The target was a carrier domain-containing protein from Pseudomonadota, and the sequence used may represent a single domain of it.

Target sequence: MSEIETIVRRHLAETAGKDAAAAAALPLDADLVYDLGLTSLDLIVLMSTVCESAGVPLTEFTEDDLAALRTARDIVGLLSSKAVT

Starting binder, a 92-residue minibinder: NSPLEKARELKDKTKRFYLRLFLRALKRAQRMLAKKPEVTDEVIDEVVDSLYEDSLKDALEFAKENGIKDVKAVEEEVQYVLDKLKEVLKRQ

Predicted starting complex, target first:
């Protein structure tokens, strides 16, 4: 599990009100809104916190990048594209 | 189109709208803050507060286009989004 995936899983679980064991089991391909029940504001908080933890400024992304996110895997992919290797 | 499908579609459109609103406000605020000699919490509050009227106008237009009639709920959502923007800017 990558460091970015770990960061996303942790903050997603916190946003969804789940514990650390549930974070490891969260399905990356579940729809954040329809399957996990996150609101628009939950997603704003989630994106802000994962970006801070990963060291990627949220403003590196376009409005279209953020609007297209459906799943945690989308978030991991987006952050990974901007992370320093 | 079933009522469940329409509710899901509106939920998705609303998610996309507020994410776009938030990012647009963040970029605009950062451009404004870049012109300030010092960036204090008070300056951040002033800059973000100055974005409220345009942000609310956009959200009310979205609400009207999508049959959302609870204007007070829209006002509260915009304020909540901008309050989160303040938190994000202060942690940078």
């Amino acid at each position: 599990m990558s460091e970015i995936e770990t960061i996303v899983r942790r903050h997603l679980a916190e946003t969804a009100g789940k514990d650390a064991a549930a974070a490891a089991a969260l399905p990356l391909d579940a729809d954040l809104v329809y399957d996990l029940g996150l609101t628009s504001l939950d997603l704003i908080v989630l994106m802000s916190t994962v970006c801070e933890s990963a060291g990627v400024p949220l403003t590196e992304f376009t409005e279209d990048d953020l609007a297209a996110l459906r799943t945690a895997r989308d978030i991991v992919g987006l952050l990974s594209s901007k992370a320093v290797t | 189109n079933s009522p469940l499908e329409k509710a899901r579609e509106l939920k998705d459109k609303t998610k996309r709208f507020y994410l776009r609103l938030f990012l647009r406000a963040l970029k605009r605020a950062q451009r404004m803050l870049a012109k300030k000699p010092e960036v204090t919490d008070e300056v951040i509050d002033e800059v973000v507060d100055s974005l409220y009227e345009d942000s609310l106008k956009d959200a009310l237009e979205f609400a009207k286009e999508n049959g959302i009639k609870d204007v007070k709920a829209v006002e509260e959502e915009v304020q909540y989004v901008l309050d989160k923007l303040k938190e994000v800017l202060k942690r940078q």

The site on the target was largely helical. It combined a hydrophobic surface, including L41, L43, I44, L58 and L66, with the acidic residues E52, E63 and D64, while loops contributed V33, Y34, F61 and the basic R70. The starting binder met this site mainly through helix 1, from R8 to K27, with further contacts from Y80 and V81 in helix 3.

All structures and outcomes reported here were computed, and they remain plausible predictions untested by experiment. Each trial made one or two replacements in the best design so far, called the incumbent, and was compared with it.

## Trial 1: L23V

Predicted affinity decreased with L23V in helix 1. The binder's leucine had rested against target T62, E63 and L66, but the variant could not be placed reliably on the target. Valine is shorter and less favorable in a helix, so it may have filled this space poorly.

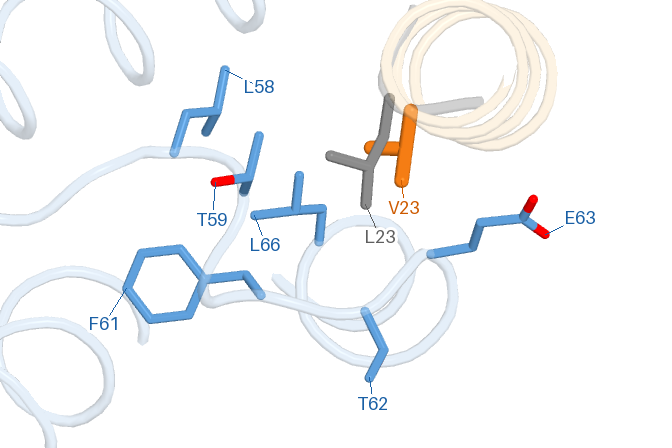
L23V beside target F61, T62, E63 and L66, with the old side chain in gray, the new one in orange and target residues in blue. The close-ups each come from a single predicted structure, whose polar contacts are dashed; the text goes by what most predictions agree on, which may be fewer bonds.

## Trial 2: D12E

The helix 1 replacement D12E left predicted affinity about the same. Aspartate had formed a salt bridge with target R70, whereas the longer glutamate found no stable partner and the binder shifted. Several contacts were exchanged: binder R8 stopped packing against target Y34, for example, while binder V81 reached target L41 and binder R16 moved away from the like-charged target R70. These gains and losses may have balanced.

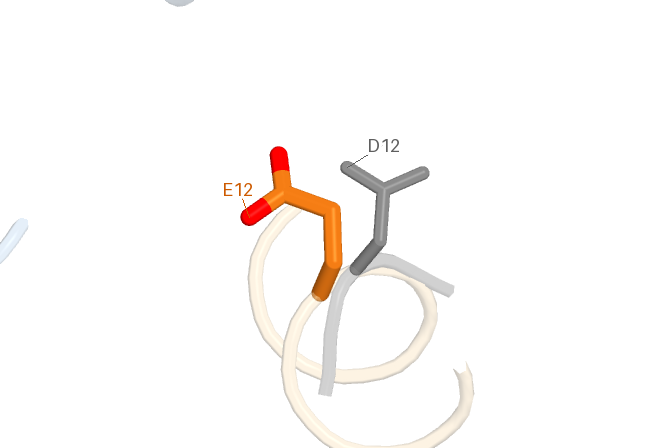
D12E, with the old binder superimposed on the new pose and no target residue near enough to be drawn.

## Trial 3: D12W+F22S

Together, D12W+F22S lowered predicted affinity. In the incumbent's helix 1, D12 paired with target R70 and F22 covered target I44 and L58. The variant gave no dependable pose. Either the bulk of tryptophan or the loss of a hydrophobic ring to a small, polar serine could have been responsible.

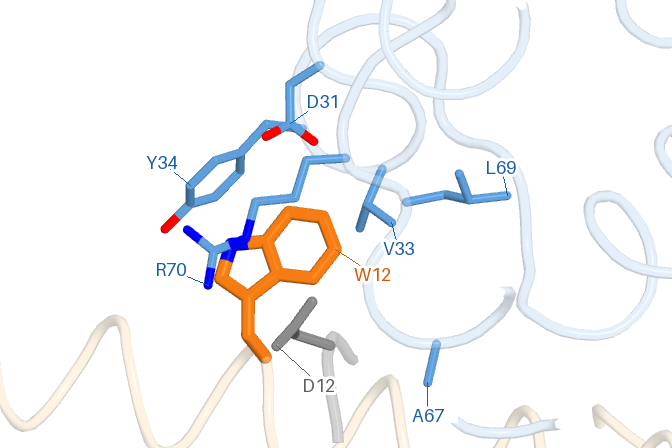
D12W, with target D31, V33, Y34 and R70.

## Trial 4: R91K

Predicted affinity was essentially unchanged by R91K, near the end of helix 3. Arginine had no persistent contact with the target, and lysine only grazed target E52. The replacement kept the positive charge at a position that seemed to contribute little.

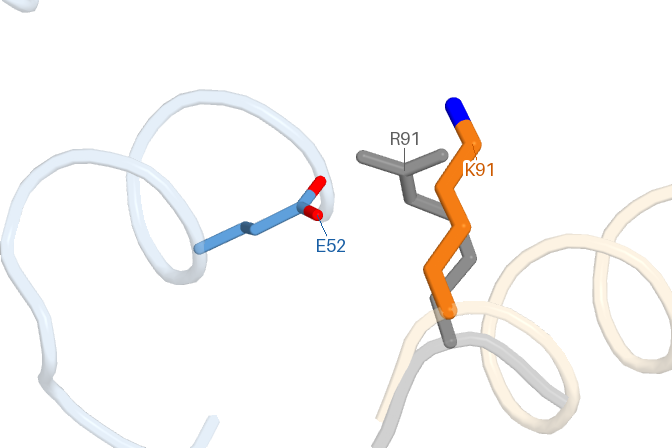
R91K and target E52.

## Trial 5: R91H

R91H made no appreciable difference to predicted affinity. Unlike the arginine, histidine formed a hydrogen bond to target E52, while elsewhere binder D12 came near the similarly acidic target D31. A peripheral hydrogen bond competes with water and may have been worth little, or the new repulsion may have offset it.

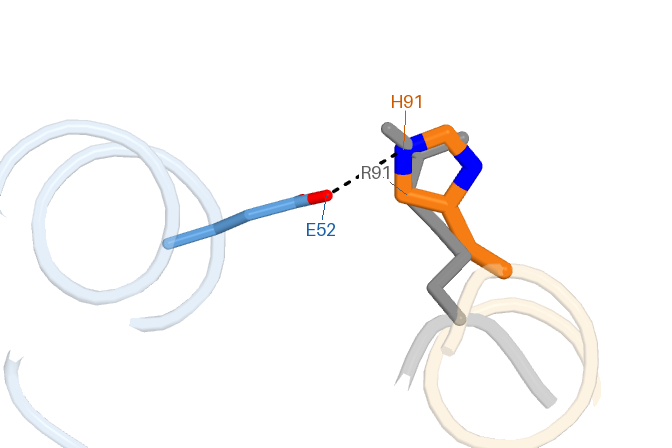
R91H beside target E52.

## Trial 6: L23V+E77Q

The pair L23V+E77Q brought a decrease in predicted affinity. It shortened the binder leucine that lay against target T62, E63 and L66, and neutralized a helix 3 glutamate with no lasting target contact. The resulting pose was too uncertain to interpret. Since L23V had been unfavorable alone, it was the likelier cause, and E77Q did not rescue it.

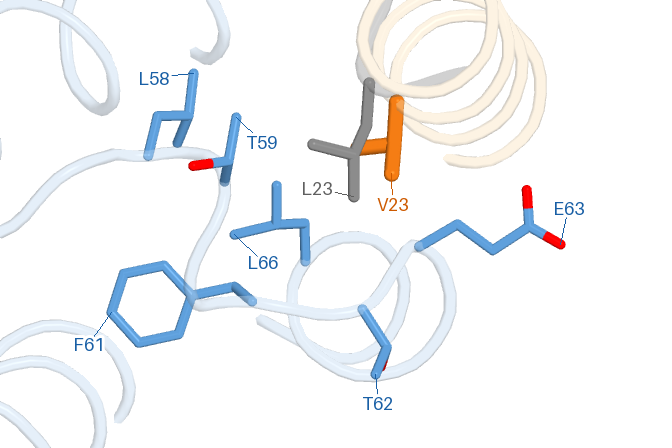
L23V, with target L58, T62, E63 and L66.

## Trial 7: R20E

Reversing a charge in helix 1 with R20E reduced predicted affinity. The arginine had lain against target E63 and A67 and formed a salt bridge with the former. Although no reliable pose emerged for the variant, a glutamate here would probably have been repelled by target E63 and D64.

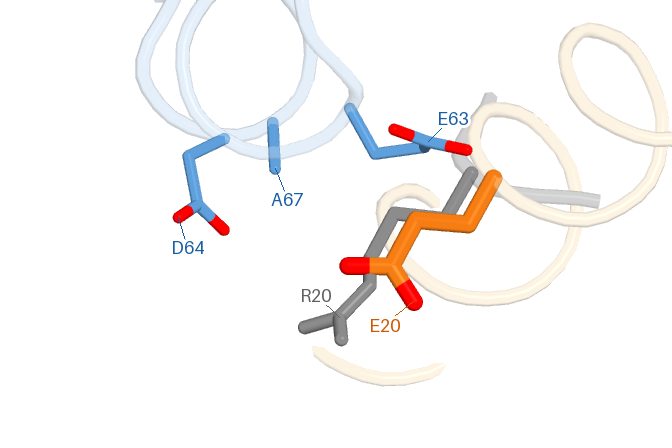
R20E near target E63, D64 and A67.

## Trial 8: D12I

With D12I, predicted affinity stayed roughly level. Isoleucine could not reproduce the aspartate's salt bridge to target R70, which suggested, as D12E had, that this pairing was dispensable. The variant's placement was uncertain, however, so any compensating contacts could not be identified.

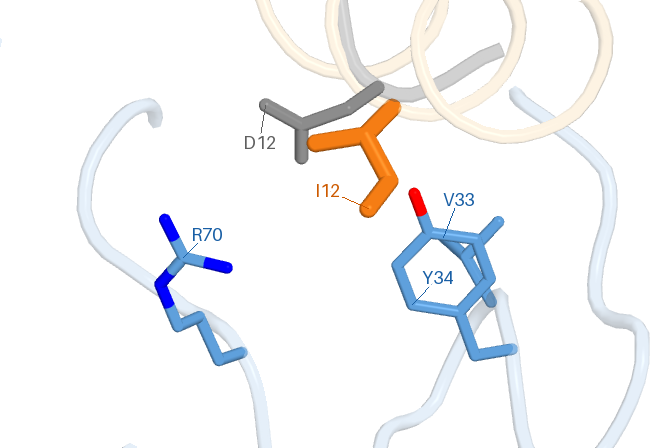
D12I, with target V33, Y34 and R70.

## Trial 9: D12Y+L19V

Predicted affinity fell with D12Y+L19V. Binder L19 had sat in the middle of the helix 1 contact face, against target L43, I44 and L66, while binder D12 paired with target R70. No trustworthy arrangement was obtained for the variant. Valine may have left the hydrophobic patch underfilled, but its effect could not be separated from that of the tyrosine.

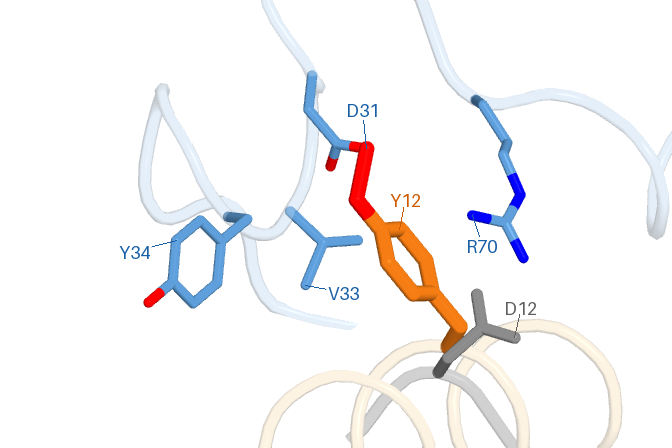
D12Y among target D31, V33, Y34 and R70.

## Trial 10: K15I

K15I, in helix 1, produced a large increase in predicted affinity. The lysine had touched target V33 and L43 and donated a hydrogen bond to the backbone of target L69, but its positive charge lay close to target R70. Isoleucine instead packed against target V33, T39 and S40. Elsewhere, binder D12 gained contact with target Y34, and binder R20 added a salt bridge to target D64.

Removing a repulsive charge from partly hydrophobic surroundings probably outweighed the lost hydrogen bond. This variant replaced the starting design as the incumbent.

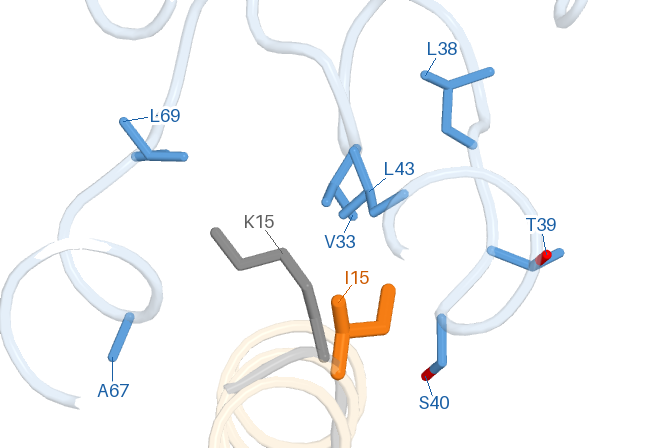
K15I, with target V33, T39, S40, L43 and L69.

## Trial 11: Y80F+V81A

In helix 3, Y80F+V81A decreased predicted affinity. Binder Y80 had leaned on target L41, and binder V81 on target I44. Phenylalanine kept no consistent contact, alanine scarcely reached I44, and binder D12 lost its packing against target Y34. Thinner hydrophobic coverage was a plausible cause, although neither replacement was tested alone.

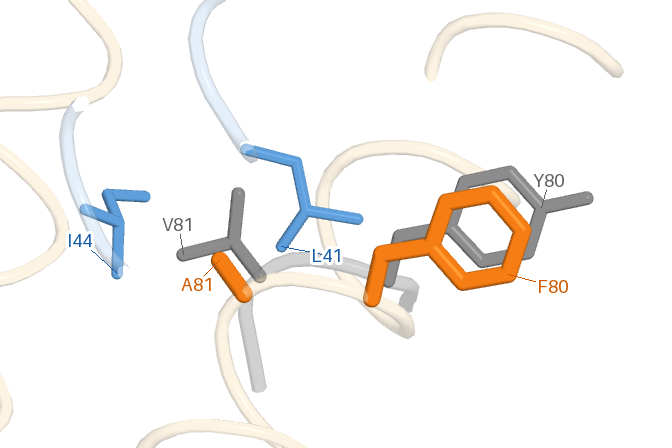
Y80F+V81A opposite target L41 and I44.

## Trial 12: R8K+R91K

R8K+R91K had little effect on predicted affinity. At position 8 in helix 1, lysine preserved both the packing and the backbone hydrogen bond with target Y34. Binder R91, which in this incumbent formed a salt bridge with target E52, gave way to a lysine that only brushed it. That bridge therefore appeared to matter little.

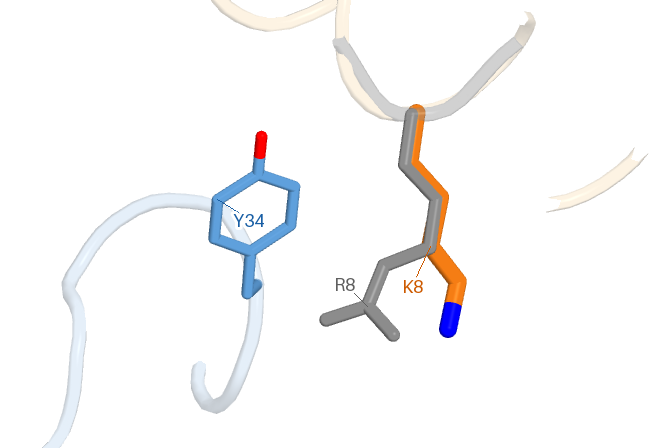
R8K beside target Y34.

## Trial 13: D12Y

On its own, D12Y caused a large decrease in predicted affinity. Aspartate had contacted target Y34 and formed a salt bridge with target R70. Tyrosine packed against target V33, Y34 and R70 and made hydrogen bonds to R70 and the L69 backbone. Binder Y18 also reached target S40, while binder R16 lost its packing against target R70.

These apparently richer contacts did not explain the result. Nor was the missing salt bridge a sufficient reason, since isoleucine had been tolerated in the starting design. An aromatic ring may have been too bulky here, which would agree with the earlier paired trials containing tryptophan or tyrosine.

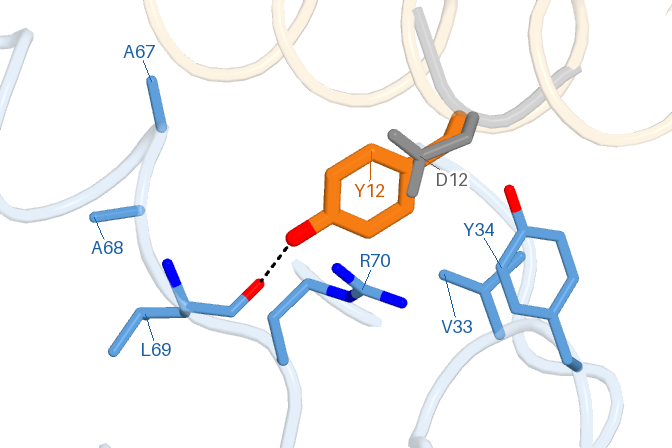
D12Y, with target V33, Y34, L69 and R70.

## Trial 14: L26Y+Y80G

Predicted affinity increased with L26Y+Y80G. In helix 1, the new tyrosine lay against target L58 and T59, as leucine had. In helix 3, glycine retained only a trace of the former contact with target L41, but binder V81, V88 and R91 gained packing against target L41, S48 and E52, respectively. Binder D12 and I15 lost their respective contacts with target Y34 and S40.

The ring at position 26 may have offered a broader surface, or removing the ring at position 80 may have let helix 3 settle closer. The trial did not distinguish these possibilities, and both replacements joined K15I in the new incumbent.

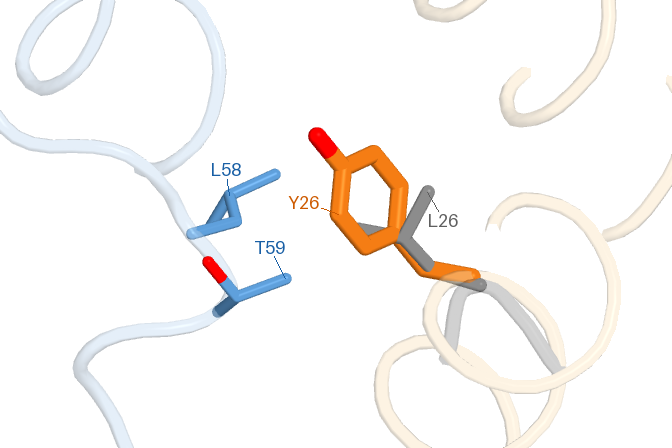
L26Y against target L58 and T59.

## Trial 15: V88F

The helix 3 replacement V88F left predicted affinity much as it was. Phenylalanine kept the valine's contact with target S48 and extended to target L58, while binder R91 stopped packing against target E52. There seemed to be room for a larger side chain but no net benefit, and it was not retained.

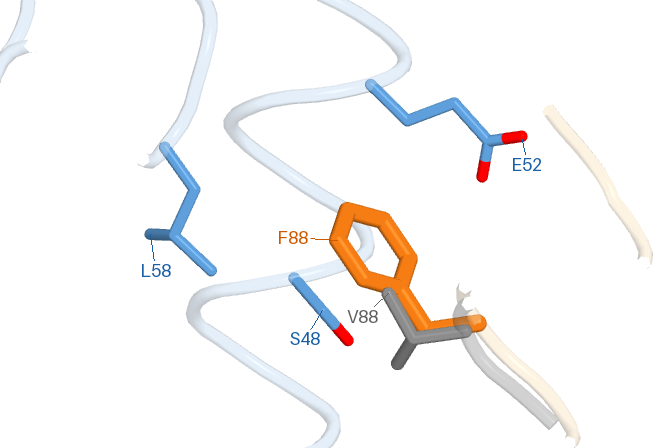
V88F, with target S48, E52 and L58.

## Trial 16: R8L+E77Y

A decrease in predicted affinity followed R8L+E77Y. Leucine maintained the arginine's packing and backbone hydrogen bond with target Y34. In helix 3, tyrosine settled against target S40 and L41, which glutamate had hardly reached, and binder V81 lost its contact with L41. The ring may have displaced useful packing, or position 8 may have preferred a positive charge, which the tolerated lysine had preserved.

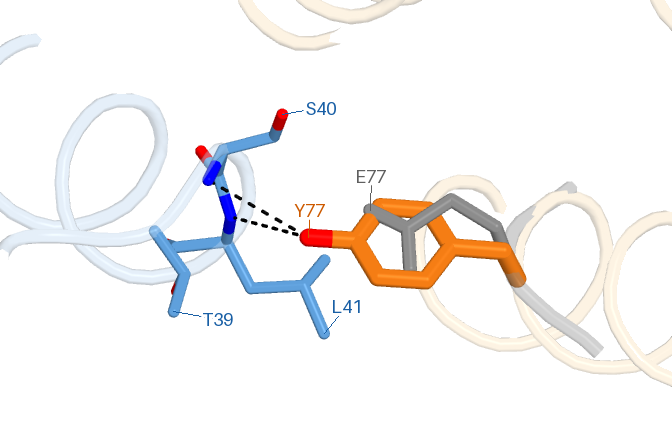
E77Y near target T39, S40 and L41.

## Trial 17: D12E+I15V

Predicted affinity held about steady with D12E+I15V. Glutamate kept the salt bridge to target R70 and also packed against it, while valine retained the contact with target V33 and added target S40. Binder Y18 gained contact with target S40, and binder L19 and K84 with target I44. Both replacements conserved their side chain's character, which may explain the tolerance, and neither was carried forward.

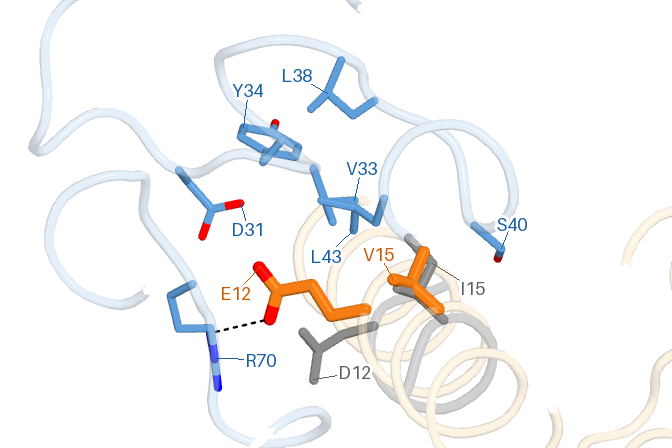
D12E+I15V, with target V33, Y34, S40 and R70.

## The best design and the preferences of the target

The best design was that of trial 14, carrying K15I+L26Y+Y80G. Its predicted affinity was far higher than that of the starting binder, and its interface was modelled with confidence.

Final sequence: NSPLEKARELKDKTIRFYLRLFLRAYKRAQRMLAKKPEVTDEVIDEVVDSLYEDSLKDALEFAKENGIKDVKAVEEEVQGVLDKLKEVLKRQ

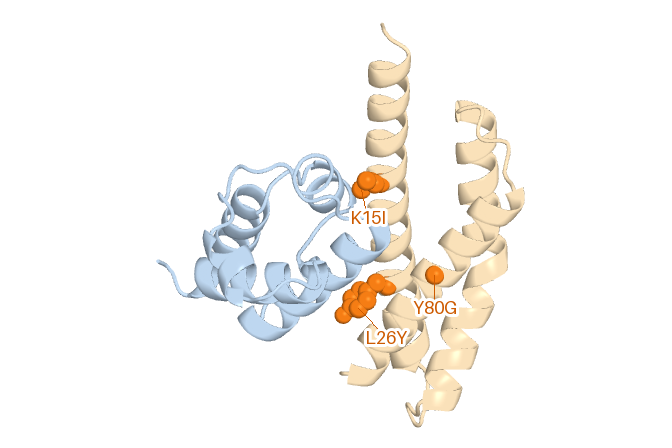
The whole final complex, with the target in pale blue, the binder in pale orange and the replacements K15I+L26Y+Y80G as orange spheres.

The predictions favored a binder whose first helix presented a hydrophobic face with suitably placed charges around it. The clearest preference was for a nonpolar side chain at binder position 15, beside target V33: isoleucine was much better than lysine, and valine was tolerated alongside D12E. Binder L19, F22 and L23 covered target L43, I44, L58 and L66, and every variant that shortened one of them lost predicted affinity, although only L23V was tested alone.

Among the charged positions, the predictions favored arginine over glutamate at binder position 20, facing target E63 and D64, with binder R24 also pairing with E63. Binder position 8 accepted either arginine or lysine against target Y34, and position 12 accepted an acid or, with an uncertain pose, isoleucine. Tyrosine at 26 and glycine at 80 were favored as a pair, in a design where binder V81 covered target L41 and I44. Binder positions 88 and 91 were more permissive.

The features to avoid, on these predictions, were a positive charge at binder position 15, a negative charge at 20, an aromatic ring at 12 and smaller side chains at the hydrophobic center of helix 1.